Reading the interface between a minibinder and AgxP

A tyrosine on a helix of AgxP, from Pantoea ananas, offers a binder both an aromatic ring and a hydroxyl group. The site around it mixes nonpolar side chains with loops carrying polar and charged residues.

Target sequence: MKTLFLSVITLFFYTNASASEKVACIDNNVVQETYECINNEVNVVELSLNKEYQAAKKRINDVYSGSVKDRDEYLRVFTESQRSWLKYRDGDCELASMAAEKNSDASMAYRRICVADLDRERITKIKKVPYG

The starting design is a helical minibinder of 75 residues: SKMTPKELEDEALKIIEENPEKFKTPEGVEEIIEAIQNLIEDYEDEATEENKEMKEAIEFLRLLIHLFRRAIASL

Predicted starting complex, target first:
Amino acid sequence: MKTLFLSVITLFFYTNASASEKVACIDNNVVQETYECINNEVNVVELSLNKEYQAAKKRINDVYSGSVKDRDEYLRVFTESQRSWLKYRDGDCELASMAAEKNSDASMAYRRICVADLDRERITKIKKVPYG
Amino acid sequence: SKMTPKELEDEALKIIEENPEKFKTPEGVEEIIEAIQNLIEDYEDEATEENKEMKEAIEFLRLLIHLFRRAIASL
């Protein structure tokens, strides 16, 4: 059980980081399938970010189980950091969307690719919370 | 030179479908990028406000190149 869990995590990490994510969205026979693949990809990464954000809050609670005041302050700052990061991400990915005509499918695809990429970076960083 | 917007999109997807081995190396992917870039260069003058479907097709081809460049950067 534990060995299978570790193997699955290792395999998932390698496949997500190198090959399957990128190949899947370019192995389509119809334009709309490419756009749908990109949309599905960003949705999957958004769920992972939310999962990791909740996990980080749990770790903060565990670390500060003996000091409610320090826990509440760390959580307040962490929550504000995440809100500020989301504003940064959305602005940066609006710039990415400008590679194509406003309100086009391609413009939205550039935005979604940018969101997924920045979310993956953020997941890596918040995995180190607290004190990482 | 005489492709419709739909035919241009389909040609780009066909290049990808017919060359799966080229995605095994960065050099192969660069060959696919070059082929799609050549299609863009042949048709981009027709991507005008009066020919919105060609504009959308060219934007799709440019998106494909963007995806391929991301794939190379991760290798």

All structures here are computed rather than measured, as is every verdict on whether binding rises, falls or holds. Each candidate is made from the running best, initially the starting design, and every replacement is in the binder.

Is the Arg70 to Thr candidate a stronger or weaker binder than the running best? Neither, as the two are predicted to be about on par. In helix 4, Arg70 lies against target Ile113 and forms a salt bridge with Asp117, but sits near the like charge of Arg120. Threonine instead meets target Lys22 in a shifted pose, so losing an attraction and a repulsion may roughly balance. Arg70 stays.

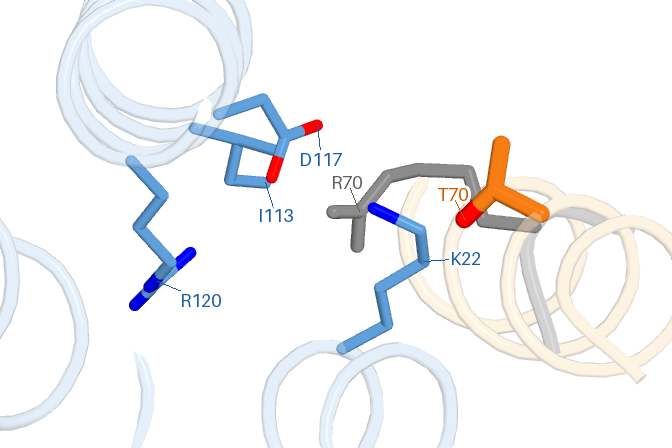
Arg70 to Thr, with the old side chain gray, the new one orange and target Lys22, Ile113, Asp117 and Arg120 blue. Here and below, any dashes link polar atoms that lie close in one sampled model; the description keeps to bonds found in a majority of the models.

Would a candidate with Leu63 to Met and Arg70 to Trp lose grip on the target? Yes, its predicted grip loosens greatly. At position 63 in helix 4, methionine keeps target Tyr35 and Tyr110 but trades Ala109 for Ile38. Tryptophan reaches target Asp117 without a salt bridge, and the pose shifts. The new shapes may fit poorly, but neither can be blamed alone.

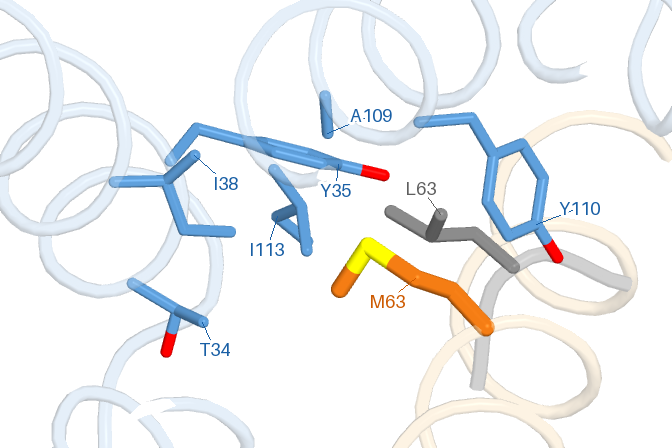
Leu63 to Met among target Tyr35, Ile38, Ala109 and Tyr110.

How does a candidate with Glu59 to Tyr and Ser74 to Asn compare in affinity? It is predicted to fall short of the running best. Tyrosine still rests against target Ala100 and Glu101, but lacks the glutamate's hydrogen bonds to Ser104 and the Glu101 backbone. Asparagine gives up the serine's bond to target Lys22. The pose shifts, and either loss from helix 4 could matter.

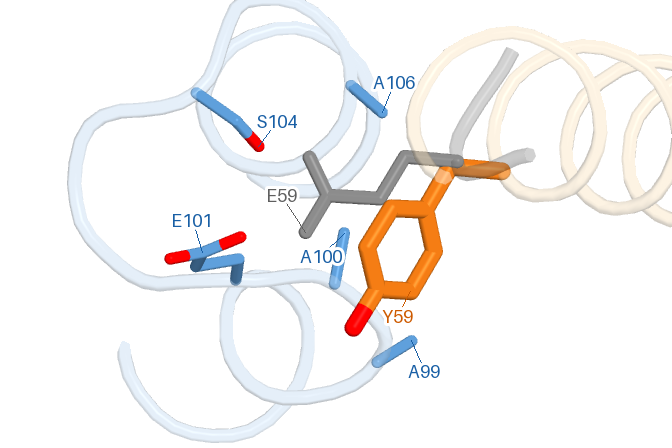
Glu59 to Tyr beside target Ala100, Glu101 and Ser104.

Do His66 to Trp and Leu67 to Lys improve, impair or maintain binding? They are predicted to impair it severely. Tryptophan keeps the histidine's contact with target Tyr110 and adds Ile113. Lysine stays against target Ile113 and hydrogen bonds to the Ala24 backbone, while binder Leu63 loses target Tyr35. Extra bulk, or a charge on a nonpolar surface, may outweigh the gains.

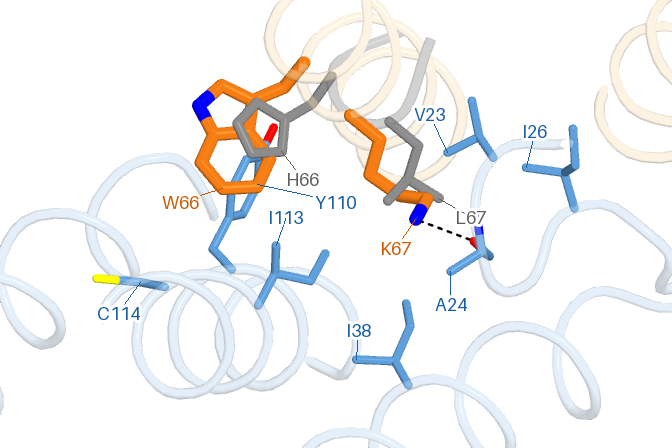
His66 to Trp and Leu67 to Lys near target Ala24, Tyr110 and Ile113.

Is a candidate with Leu63 to Glu and Arg70 to Gln stronger or weaker? Far weaker, by prediction. It cannot be placed reliably on the target, so its contacts are unknown. Plausibly, a carboxylate suits the leucine's nonpolar surroundings poorly, and neutral glutamine cannot form the salt bridge to target Asp117.

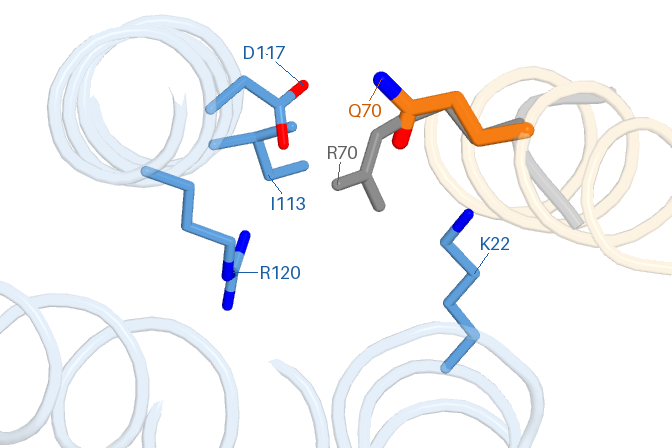
Arg70 to Gln, laid onto the earlier design's pose, with target Lys22, Ile113, Asp117 and Arg120.

Would Glu9 to Phe with Leu63 to Val loosen the binder's hold? No, the modelled hold stays about the same, though in a different pose. In helix 1, phenylalanine adds target Ile26 and Val30 to the existing Val31 contact. Valine keeps target Ala109 and Tyr110 and exchanges Tyr35 for Ala106. One replacement may offset the other, and neither is carried forward.

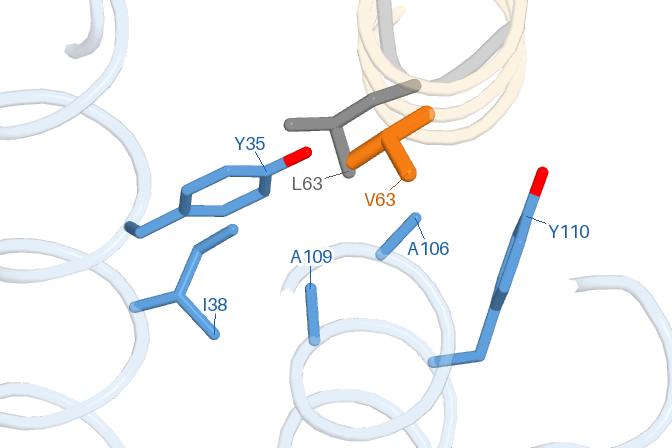
Leu63 to Val, with the old binder laid onto the new pose, near target Tyr35, Ala106, Ala109 and Tyr110.

How does Glu17 to Arg with Phe23 to Leu compare with the running best? It comes out ahead in predicted affinity. Leucine in helix 2 keeps the phenylalanine's contact with target Ile26, which binder Ile16 now reaches too. In helix 1, Glu17 only grazes target Asn29, while arginine also brushes Asp27 and Asn28. A better fit around Ile26 or a positive charge near Asp27 may help. Both replacements join the running best.

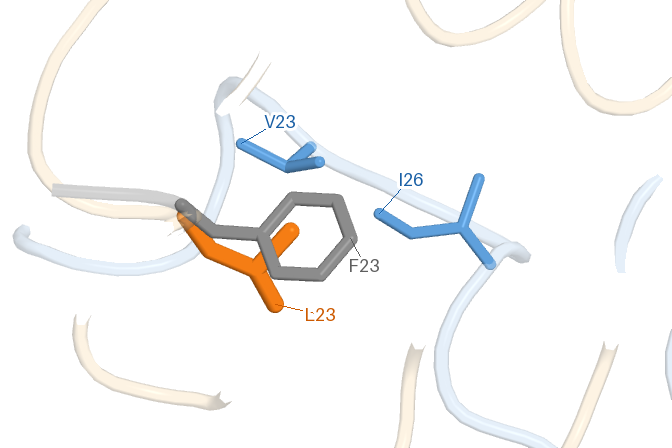
Phe23 to Leu beside target Val23 and Ile26.

Is Glu59 to Arg likely to improve, impair or maintain binding? The prediction is a large impairment. Arginine turns a like-charge pairing with target Glu101 into a salt bridge, yet loses the hydrogen bond to that residue's backbone and the contact with Ala100. A carboxylate can accept a bond from a backbone amide, which arginine's side chain cannot, and this seems to count for more than matching charges.

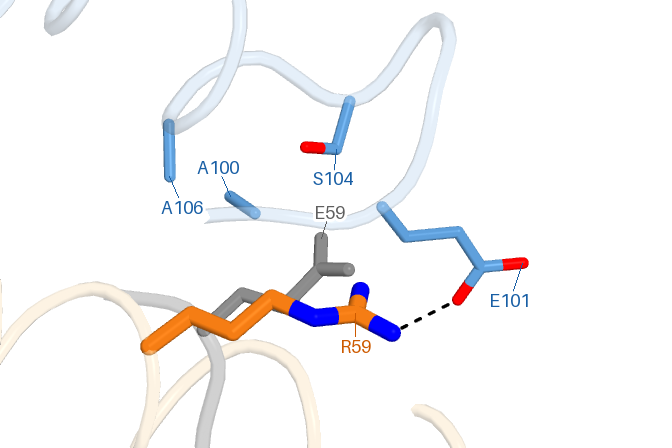
Glu59 to Arg near target Ala100, Glu101 and Ser104.

Do Glu9 to Ile and His66 to Leu make a stronger or weaker binder? A much weaker one, as computed. Isoleucine still meets target Val31, and leucine meets Tyr110 and Ile113 as histidine does in the running best. Binder Ile16 loses target Ile26, while binder Leu63 and Leu67 gain contacts. These changes do not explain so large a drop.

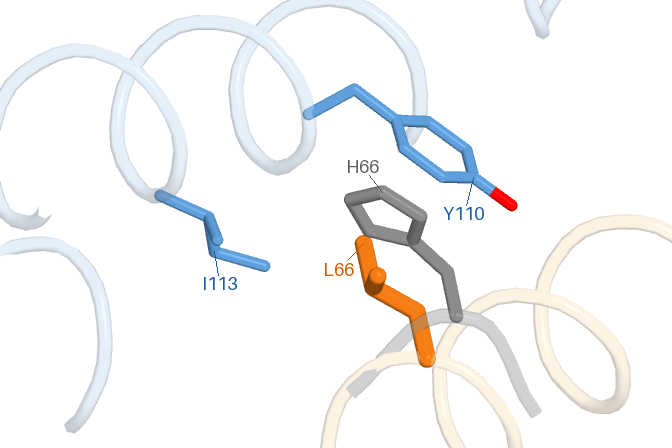
His66 to Leu beside target Tyr110 and Ile113.

If Leu63 to Ala were made, would the binder lose grip? Yes, its grip is expected to loosen sharply. Leucine nestles among target Tyr35, Ala109 and Tyr110, whereas alanine only skims Tyr110. A methyl group probably leaves this space underfilled, and new hydrogen bonds elsewhere do not make up for it.

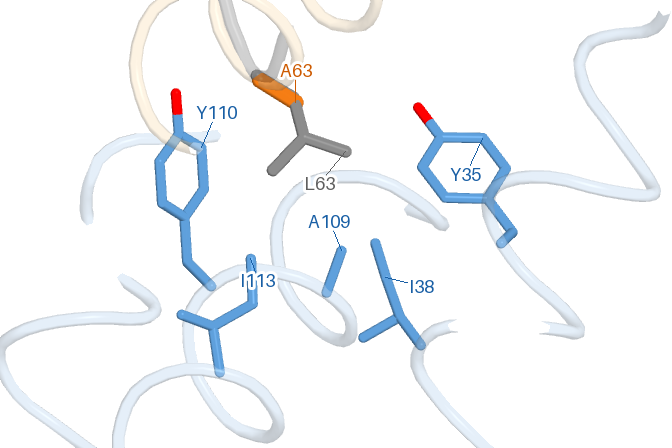
Leu63 to Ala among target Tyr35, Ala109 and Tyr110.

How does the affinity of Leu13 to Ser with Ile16 to Asp compare? It is predicted to match the running best closely. These helix 1 positions give up nonpolar contacts with target Val30 and Ile26 and now merely brush that loop. Binder Arg17 gains a hydrogen bond to target Asn29, which may compensate. The running best is unchanged.

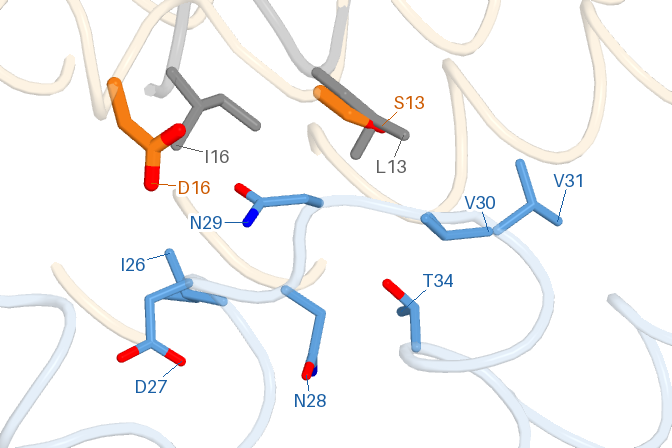
Leu13 to Ser and Ile16 to Asp along target Ile26, Asp27, Asn28, Asn29 and Val30.

Would Leu13 to Asn with Phe60 to Asn improve, impair or maintain binding? Computed binding suffers greatly. Position 13 moves from target Val30 to Asn29 as the pose shifts. In helix 4, Phe60 spans target Val31, Thr34 and Tyr35, while asparagine touches Val31 and hydrogen bonds to Tyr35. Losing the ring's broad nonpolar face is a plausible cause, though it is not tested alone.

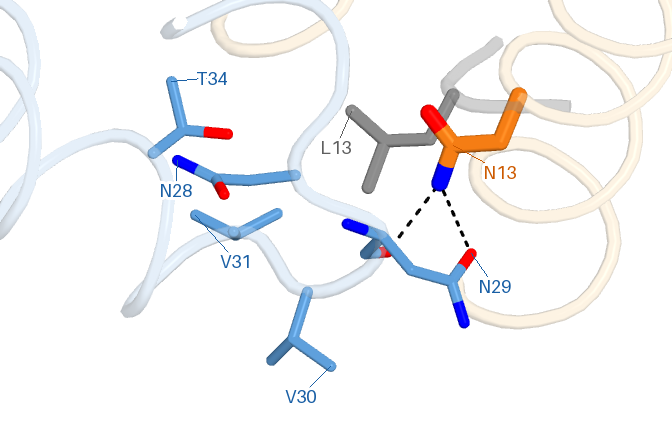
Leu13 to Asn near target Asn28, Asn29 and Val30.

Is the Ala71 to Val candidate stronger or weaker? It is predicted to be stronger, and becomes the running best. Near the end of helix 4, alanine rests on target Val23, whereas valine only grazes Ala24 and Ile26. Binder Ile16 and Phe68 also lose contacts. Valine offers more nonpolar surface, but the contacts do not account for the gain.

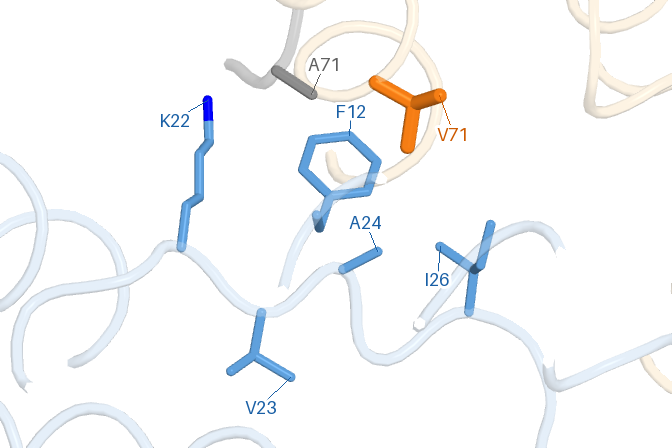
Ala71 to Val near target Val23, Ala24 and Ile26.

Would Glu59 to Lys with Phe68 to Tyr cost the binder its grip? The modelled grip does loosen, and by a lot. Lysine forms a salt bridge with target Glu101, but the hydrogen bonds to that backbone and to Ser104 vanish, as does binder Lys55's own bridge. Tyrosine in helix 4 keeps the contact with target Ile26. The resemblance to the arginine candidate suggests trouble at position 59, without clearing the tyrosine.

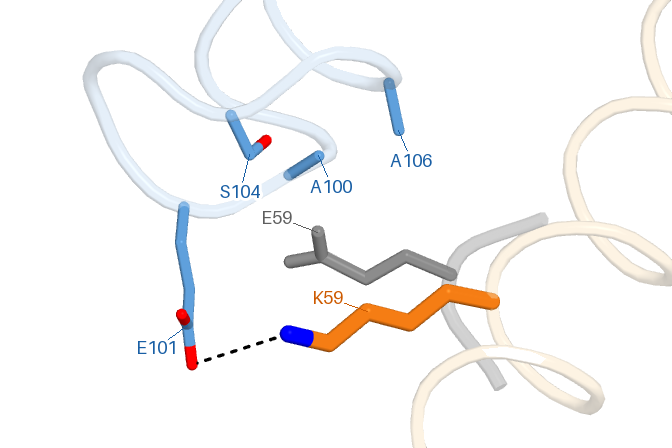
Glu59 to Lys beside target Ala100, Glu101 and Ser104.

How does Lys55 to Arg with Phe68 to Leu measure up in affinity? It is predicted to outperform the running best. In helix 4, arginine keeps the salt bridge to target Glu101 and also lies against that residue, as its flat charged group allows. Leucine retains target Ile26, while binder Ile16 regains it and binder Leu13 reaches target Asn28. Either replacement may improve the fit, and both are carried forward.

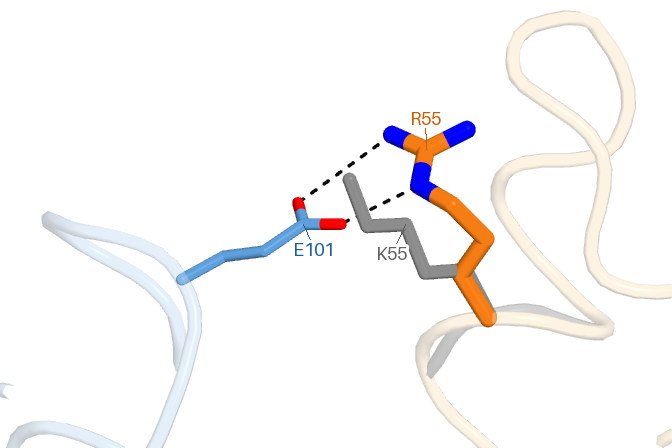
Lys55 to Arg beside target Glu101.

Do Arg17 to Leu and Glu59 to Leu improve, impair or maintain binding? They are expected to impair it heavily. Leu17 touches target Asp27 and Asn29 but loses the arginine's hydrogen bond to the Asn28 backbone. Leu59 stays against target Ala100 and Glu101 without bonding to that backbone or Ser104. Nonpolar contact seems a poor substitute at one or both positions.

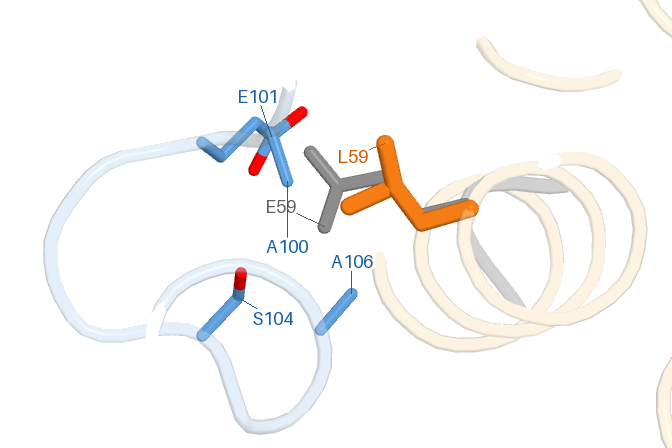
Glu59 to Leu near target Ala100, Glu101 and Ser104.

The overall best design carries Glu17 to Arg, Phe23 to Leu, Lys55 to Arg, Phe68 to Leu and Ala71 to Val. It is predicted to bind far better than the start, with a confidently modelled interface.

Its sequence: SKMTPKELEDEALKIIRENPEKLKTPEGVEEIIEAIQNLIEDYEDEATEENKEMREAIEFLRLLIHLLRRVIASL

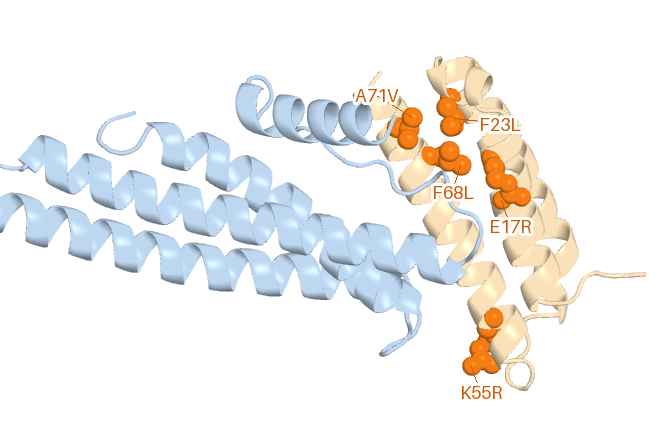
The final complex, with the target pale blue, the binder pale orange and side chains that differ from the start as orange spheres.

The predictions favor a nonpolar face on binder helix 4, with Phe60 against target Val31, Thr34 and Tyr35, Leu63 between target Tyr35 and Tyr110, and Leu67 against target Ile26 and Ile113. They also favor valine at binder position 71. Binder Leu23 and Leu68 suit target Ile26, and binder Arg17 and Arg55 suit the polar loops, though these gains come only in pairs. Binder positions 13, 16 and 70 appear more tolerant.

At binder position 59, the predictions favor glutamate, which hydrogen bonds to the target's Glu101 backbone and Ser104 despite the nearby like charge. They argue most directly against arginine there and alanine at position 63. Paired replacements also suggest keeping His66, preserving the ring at position 60, and avoiding charges at positions 63 and 67.